Researcher: The target is an AraC family transcriptional regulator from Pseudomonas sp. v388: MMNSITRPLSISQVAQGCSLSRSHFSRAFKKNTGYSPQDWFLHAKIERSKQLLESGMPITQVSLECGFADQSHFTRTFTRKTGQSPMAWRRAQIRD

The starting binder is a nanobody: DVQLVESGGGLVQAGGSLRLSCAASGFTSKYDWMYWGRQAPGKGREWVSGISSSGRRKAYASSVKGRFTISRDNAKNTLYLQMNNLKPEDTALYYCVKEVYYDDPSTGLVMAKAYWGQGTQVTVSS

Predicted complex (target, then binder):
């Protein structure tokens, strides 16, 4: 599932591969991991975005590369999860 | 008015070298990253390289790492890309990008806005 964050997989596609209904798969996934599949994908997207920001990729491209609909959604989500805007977070991490 | 003007493109044989320049003017921010991107015929835009405001941090796409070198001269407000060992797949329109950060009152977020020039054509013949 980690290798799928650059090409989003639907829960339907993953559940089909496991011969499960979408609702059944989501409940089983949450029971076993502590996350819903949607929350897990979002967490993975934010972690990858940190790596890309540290590598110096443009913020406008990081949002696209990580599969966010737009920069606003990316920035809001990143700020909620990390406490900092992507710009402030990158500045703090790579010390320029 | 803000402006980015690229130069230094041209026709070169495979294995050759070119140096691109980008003159920036009209920007008030000094704390922004600058970038080179490219777009090959019939393909989407591709990030090539980035450099921090001080020039201390440099980043490269895997396809160009070891062959391309980004640099900047902040006294001249100029960004450079030294391209060595050029390949036919490097053929593209190369454009300079500057990201400017602002507080967006409609969202309450610190957002980025990218400015880019019209680009300079690099053509690598085999």
């Amino acid at each position: 599932m980690m290798n799928s964050i650059t090409r989003p997989l639907s829960i339907s596609q993953v559940a089909q591969g496991c011969s499960l209904s979408r609702s059944h798969f989501s409940r089983a996934f949450k029971k076993n991991t502590g996350y819903s599949p949607q929350d897990w994908f979002l967490h993975a997207k934010i972690e990858r975005s940190k790596q890309l920001l540290e590598s110096g990729m443009p913020i406008t491209q990081v949002s696209l590369e990580c599969g966010f609909a737009d920069q606003s959604h990316f920035t809001r989500t990143f700020t909620r999860k990390t406490g900092q805007s992507p710009m402030a977070w990158r500045r703090a991490q790579i010390r320029d | 008015d803000v402006q980015l003007v690229e130069s230094g493109g041209g026709l070169v044989q495979a294995g050759g070298s070119l140096r691109l320049s980008c003159a920036a003017s009209g920007f008030t921010s000094k704390y922004d990253w600058m970038y080179w991107g490219r777009q090959a015929p019939g393909k989407g835009r591709e990030w090539v390289s980035g450099i921090s405001s001080s020039g201390r941090r440099k980043a490269y796409a895997s396809s160009v790492k070891g062959r391309f070198t980004i640099s900047r001269d902040n006294a001249k407000n100029t960004l450079y890309l030294q391209m060595n060992n050029l390949k036919p797949e490097d053929t593209a329109l190369y454009y300079c990008v500057k990201e400017v950060y602002y507080d967006d009152p409609s969202t309450g977020l610190v957002m980025a806005k990218a400015y880019w020039g019209q680009g300079t054509q690099v053509t690598v013949s085999s």

How does it sit?

Modeller: The structures and outcomes here are all computed predictions, untested by experiment. Numbering is sequential along each chain, with no antibody scheme.

In CDR1, Trp33 lies against target Gly56, Arg90 and Ile94, while Tyr35 touches target Pro58 and hydrogen-bonds to Arg90. Framework Trp47 covers target Met57, Pro58 and Gln61. CDR2 serines hydrogen-bond to the target's terminal Asp96, and CDR3 spreads over target Ile59, Thr60, Met87 and the helical stretch from Gln71 to Arg76.

Researcher: Tell me whether changing binder Ala112 to Asn gains or loses affinity.

Modeller: It loses a great deal of predicted affinity. Ala112, in CDR3, rests against target Ile59 and hydrogen-bonds through its backbone to Gln71. The variant has no reliable pose, so I can only infer that a larger, polar side chain fits poorly beside that isoleucine.

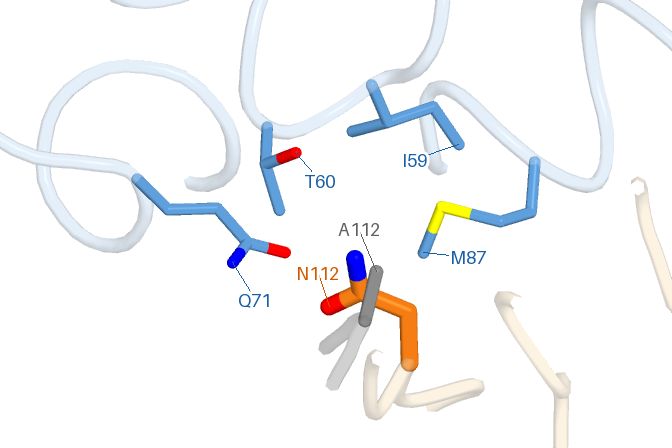
Binder Ala112 to Asn, overlaid on the earlier pose, with the old side chain gray, the new one orange, and target Ile59, Thr60, Gln71 and Met87 blue. Here and below, any dashes link polar atoms that lie close in one sampled model; only those that persist from model to model count as bonds in the text.

Researcher: Does the variant with Trp33 to Tyr and Met111 to Asn outperform the starting design?

Modeller: No, it is predicted to underperform badly and cannot be placed confidently. Tyrosine offers less surface to target Gly56, Arg90 and Ile94, and asparagine is shorter and more polar than the CDR3 methionine lying along target Gln71, Ser72 and Thr75. Either could be responsible.

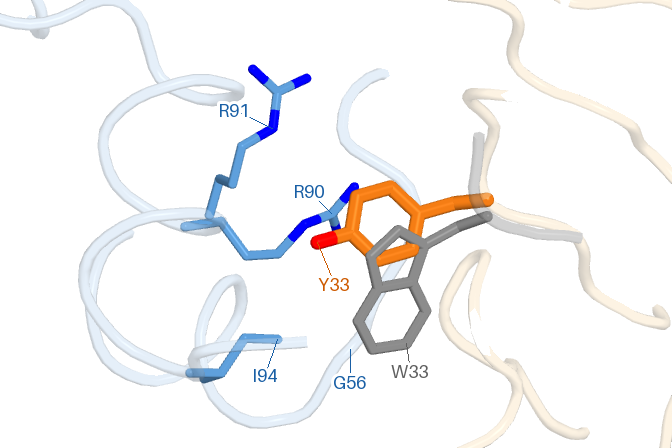
Binder Trp33 to Tyr, overlaid on the earlier pose, with target Gly56, Arg90, Arg91 and Ile94.

Researcher: Do Ser52 to Gly and Glu99 to Pro together tend to improve or spoil binding?

Modeller: They spoil predicted binding severely, leaving the pose uncertain. Glycine lacks the hydroxyl with which Ser52 bonds to target Asp96. Proline cannot reproduce the hydrogen bonds from Glu99, in CDR3, to target Thr60 and the Ile59 backbone, and may distort the loop. Their effects cannot be separated.

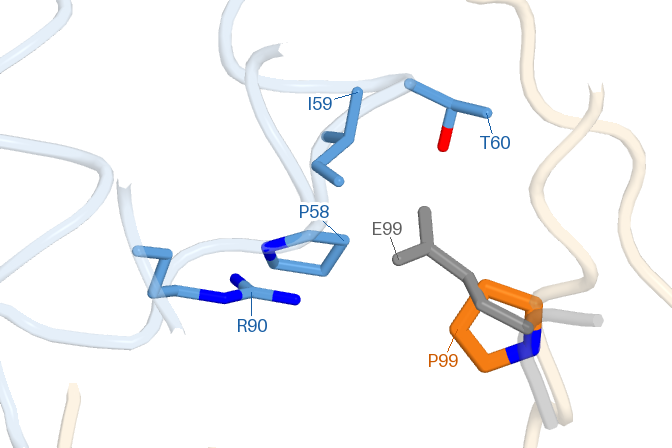
Binder Glu99 to Pro, overlaid on the earlier pose, with target Pro58, Ile59, Thr60 and Arg90.

Researcher: I'm deciding whether to order the Trp33 to Gln variant. Does it bind better or worse?

Modeller: Much worse in the prediction, with no dependable pose. This substitution stands alone, so position 33 itself matters. A flexible amide probably cannot replace a broad ring against target Gly56, Ile94 and the long side chain of Arg90.

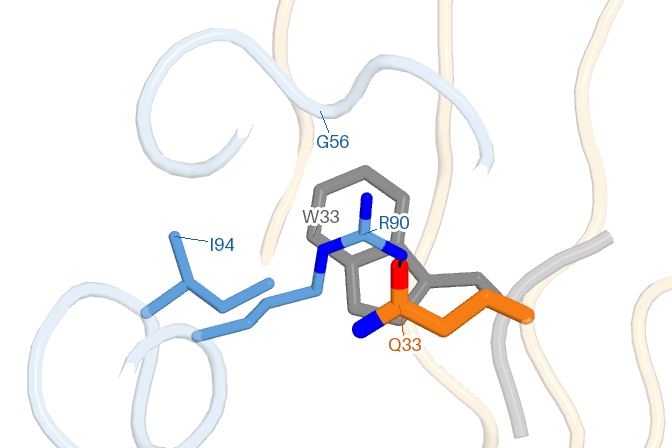
Binder Trp33 to Gln, with target Gly56, Arg90 and Ile94.

Researcher: Does the binder gain or lose affinity with Trp33 to His plus Gly55 to Ser?

Modeller: It is expected to lose affinity. Histidine offers a smaller ring to the target's Arg90 and Ile94, while binder Gly55, in CDR2, only grazes target Asp96. The drop is milder than with glutamine, but with a second substitution and no trustworthy pose, I cannot credit the ring.

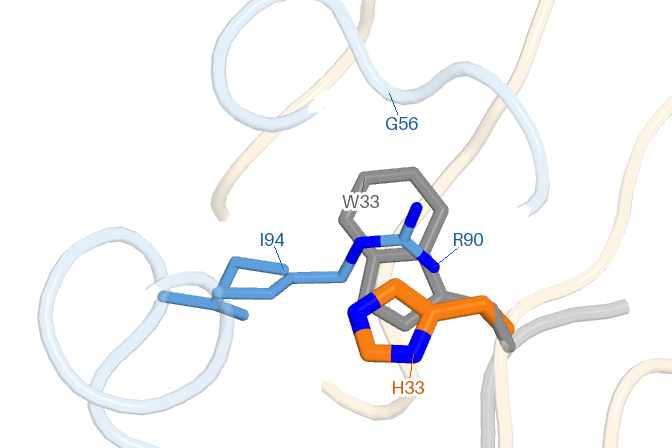
Binder Trp33 to His, with target Gly56, Arg90 and Ile94.

Researcher: Does changing binder Arg56 to Lys outperform the starting design?

Modeller: No, they are predicted to perform alike, so arginine stays. This CDR2 residue only brushes target Arg95 and Asp96, and lysine still brushes Asp96. Keeping the charge at a peripheral position plausibly changes little.

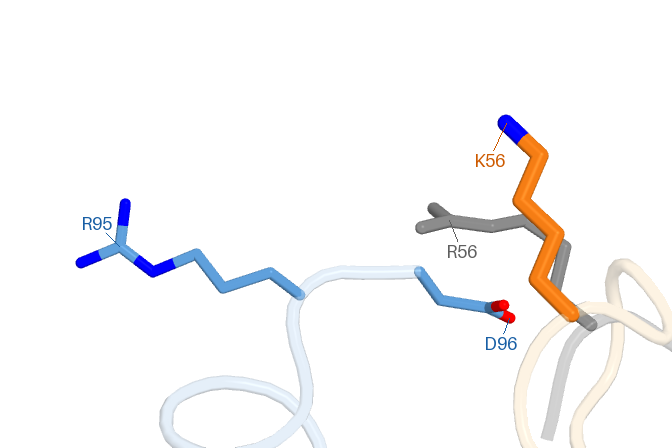
Binder Arg56 to Lys, with target Arg95 and Asp96.

Researcher: Let me know whether Tyr35 to Arg with Tyr101 to Leu improves or spoils binding.

Modeller: It greatly spoils modelled binding, and no clear pose emerges. Both tyrosines hydrogen-bond to target Arg90, with Tyr35 also touching target Pro58, and Tyr101, in CDR3, touching target Ile59 and Met87. The new arginine may repel Arg90, and leucine has no hydroxyl to offer it.

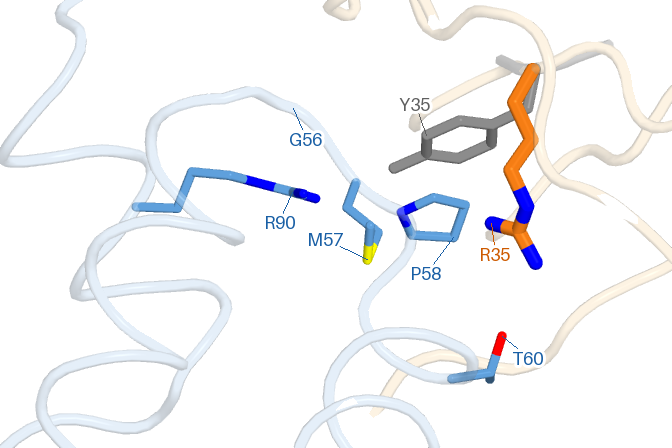
Binder Tyr35 to Arg, overlaid on the earlier pose, with target Gly56, Met57, Pro58, Thr60 and Arg90.

Researcher: If I order Met111 to Leu with Lys113 to Pro, should I expect better or worse binding?

Modeller: Expect far worse; the variant has no convincing pose. Branched leucine may fit target Gln71, Ser72 and Thr75 less well than methionine. Lys113 has no stable contact, but proline could bend CDR3 just where binder Ala112 bonds to Gln71. Neither explanation is isolated.

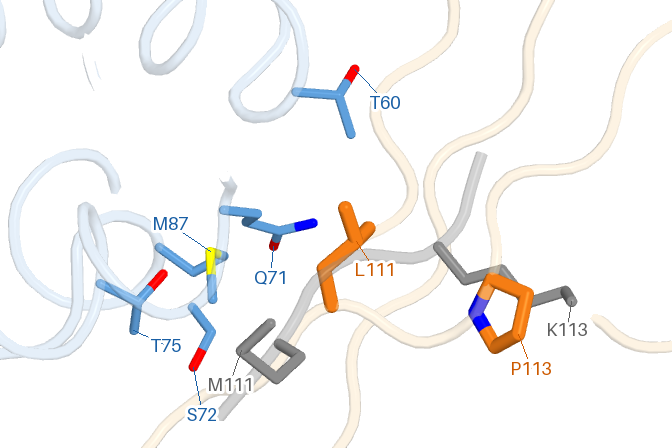
Binder Met111 to Leu and Lys113 to Pro, overlaid on the earlier pose, with target Thr60, Gln71, Ser72, Thr75 and Met87.

Researcher: Tell me whether the variant with Trp33 to Thr and Ser54 to Val gains or loses affinity.

Modeller: Predicted affinity falls sharply, and the pose is unreliable. Threonine is probably too small to span target Gly56, Arg90 and Ile94 as tryptophan does. Valine removes a CDR2 hydroxyl that bonds to target Asp96. Both could contribute.

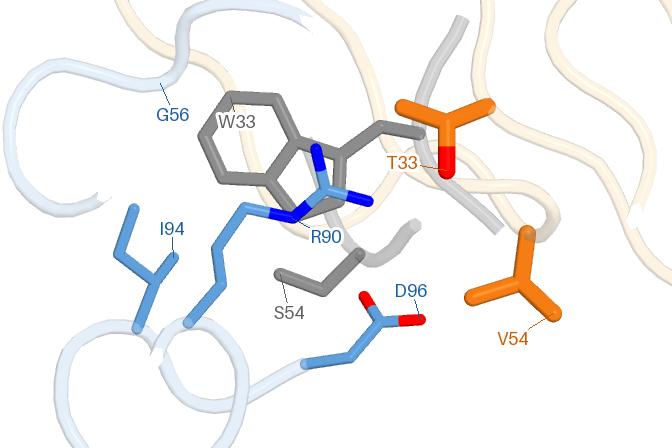
Binder Trp33 to Thr and Ser54 to Val, with target Gly56, Arg90, Ile94 and Asp96.

Researcher: Does the variant with Ser52 to Asn and Ala114 to Asp outperform the starting design?

Modeller: Yes, it is predicted to outperform it and becomes the best design so far, carrying both substitutions forward. Asn52 keeps a hydrogen bond to target Asp96, though with less packing. In CDR3, Asp114 hydrogen-bonds to target Thr60, which alanine scarcely reaches.

Elsewhere, binder Tyr35 gains contact with target Met57 and a bond to the Gly56 backbone. Binder Ser53 loses its backbone bond to Asp96, and Glu99 lets go of target Pro58 and the Thr60 backbone. A carboxylate suits threonine's hydroxyl, which may explain the gain, but the credit belongs to the pair.

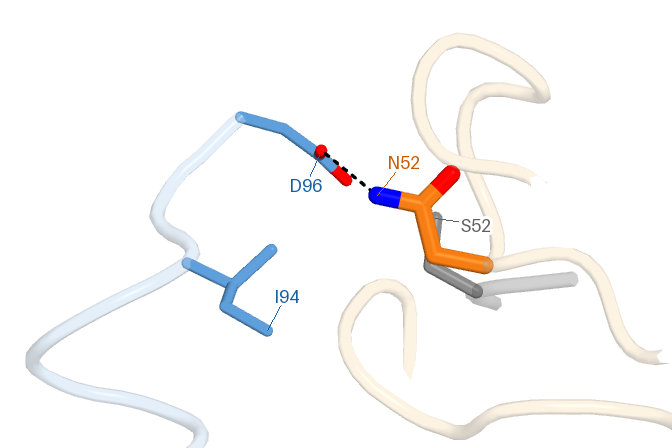
Binder Ser52 to Asn, with target Ile94 and Asp96.

Researcher: On that design, does Glu99 to Trp tend to improve or spoil binding?

Modeller: It spoils computed binding badly. Here Glu99 lies against target Ile59, bonds to its backbone and forms a salt bridge with target Arg90. The variant cannot be positioned reliably, but a bulky, neutral ring would forfeit the salt bridge and probably crowd the site.

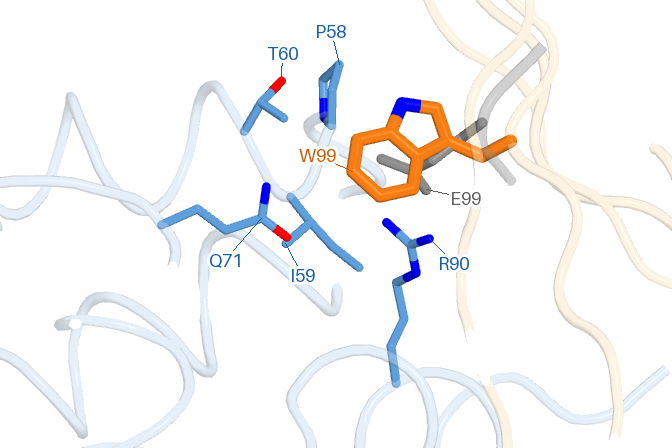
Binder Glu99 to Trp, overlaid on the earlier pose, with target Pro58, Ile59, Thr60, Gln71 and Arg90.

Researcher: I'm considering Tyr31 to Ser with Arg57 to His. Does that bind better or worse than the best design so far?

Modeller: Better; predicted binding improves, and both substitutions are kept. In CDR2, His57 still rests on target Ile94, but bonds to the target backbone at Arg95 instead of Glu54. In CDR1, Ser31 gives up tyrosine's contact with target Arg91. Binder Ser53 also loses its bond to target Asp96, and binder Tyr101 its contact with target Ile59. The contacts alone do not explain the gain, though less positive charge near the target's arginine-rich end might help.

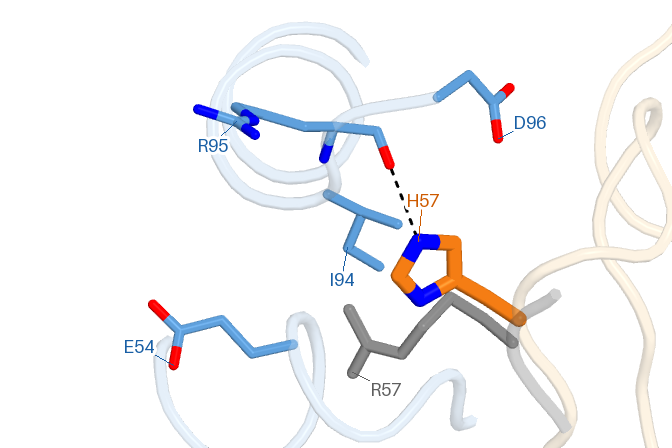
Binder Arg57 to His, with target Glu54, Ile94, Arg95 and Asp96.

Researcher: Does Tyr35 to Trp with Asp114 to Ser gain or lose affinity?

Modeller: It loses modelled affinity. Trp35 keeps the contact with target Pro58 and the bond to the Gly56 backbone, but loses Met57 and the bond to Arg90. Ser114 hardly reaches target Thr60. Binder Ser53, Glu99 and Tyr101 regain contacts, while Trp47 and Ala59 lose some. The two missing hydrogen bonds are plausible causes, though I cannot separate them.

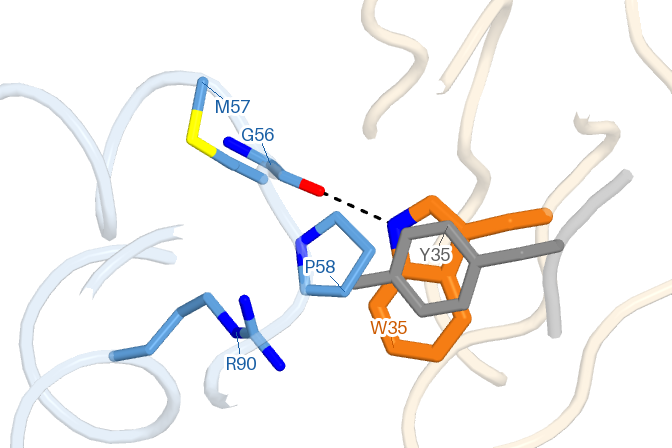
Binder Tyr35 to Trp, with target Gly56, Met57, Pro58 and Arg90.

Researcher: Does Leu109 to Gln with Val110 to His outperform the best design so far?

Modeller: No, it is expected to underperform. In CDR3, Gln109 retains leucine's contacts with target Thr75 and Arg76 and adds a hydrogen bond to Ser72. His110 touches target Met87 instead of Ser85, and binder Trp47 loses target Gln61. One new bond may not repay the cost of stripping water from two more polar side chains.

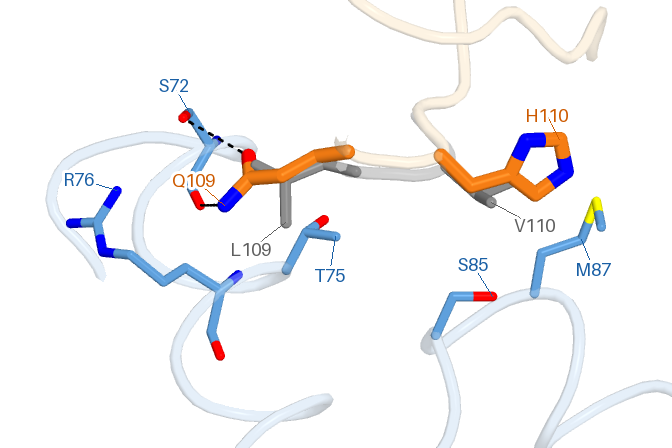
Binder Leu109 to Gln and Val110 to His, with target Ser72, Thr75, Arg76, Ser85 and Met87.

Researcher: Does Val110 to Ile tend to improve or spoil binding?

Modeller: It seems to do neither in the prediction, so valine stays. Both side chains sit against target Ser85. Binder Leu109 gains contact with target Ser72, while binder Asp32 loses its salt bridge with target Arg91, and these changes may offset each other.

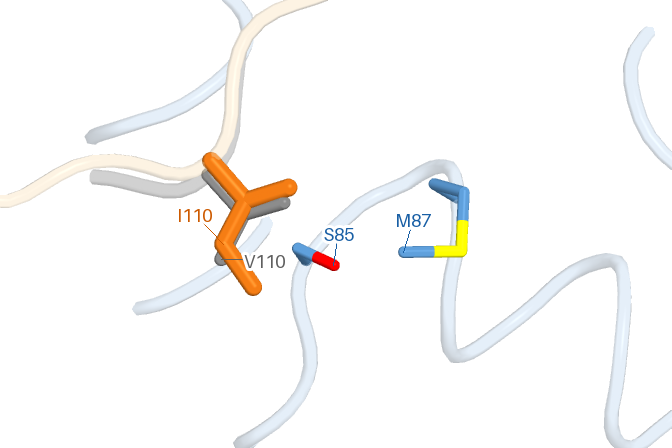
Binder Val110 to Ile, with target Ser85 and Met87.

Researcher: If I order Lys30 to Arg, does it bind better or worse than the best design so far?

Modeller: Better; computed binding improves, and the substitution is kept. Neither side chain at this CDR1 position makes a lasting contact with the target, so the contacts leave the gain unexplained.

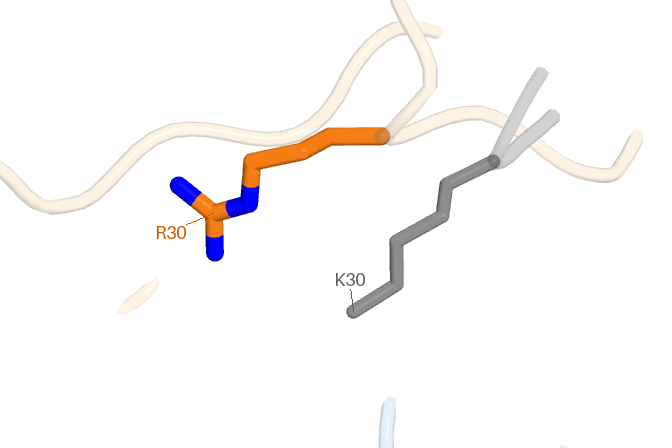
Binder Lys30 to Arg, with the earlier binder overlaid on the new pose and no target residue near enough to draw.

Researcher: Which design is best overall?

Modeller: The one combining Lys30 to Arg, Tyr31 to Ser, Ser52 to Asn, Arg57 to His and Ala114 to Asp. It has a confidently modelled interface and is predicted to bind far better than the start.

Its sequence is: DVQLVESGGGLVQAGGSLRLSCAASGFTSRSDWMYWGRQAPGKGREWVSGINSSGRHKAYASSVKGRFTISRDNAKNTLYLQMNNLKPEDTALYYCVKEVYYDDPSTGLVMAKDYWGQGTQVTVSS

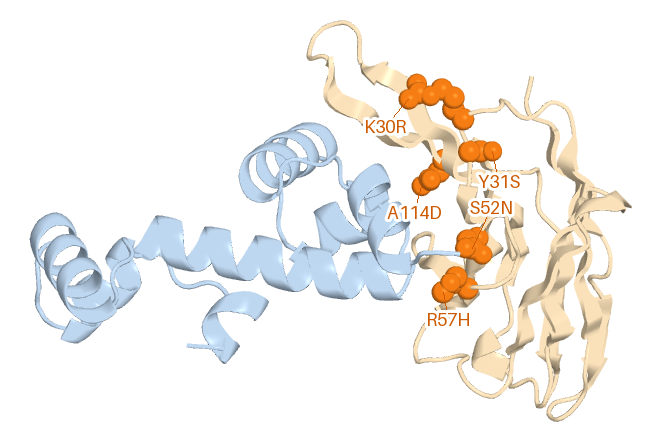
The final complex, with the target pale blue, the binder pale orange, and side chains that differ from the start as orange spheres.

Researcher: What does this target want from a binder?

Modeller: The predictions favor surrounding target Arg90 with binder Trp33's broad ring, the hydroxyls of Tyr35 and Tyr101, and Glu99's negative charge. Single substitutions support Trp33 and Glu99, while the evidence for the tyrosines comes from pairs. They also favor small Ala112 against target Ile59 and, less certainly, nonpolar side chains at binder positions 109 to 111. Binder Trp47 covers target Met57 and Pro58, though no variant changes it.

Around this core, the favored designs offer Asn52 and Ser54 as hydrogen-bond partners for target Asp96, Asp114 for target Thr60, and His57 against target Ile94. The predictions argue against shrinking binder Trp33, replacing Glu99 with a bulky neutral residue, putting a larger polar group at 112, or introducing proline at 99 or 113.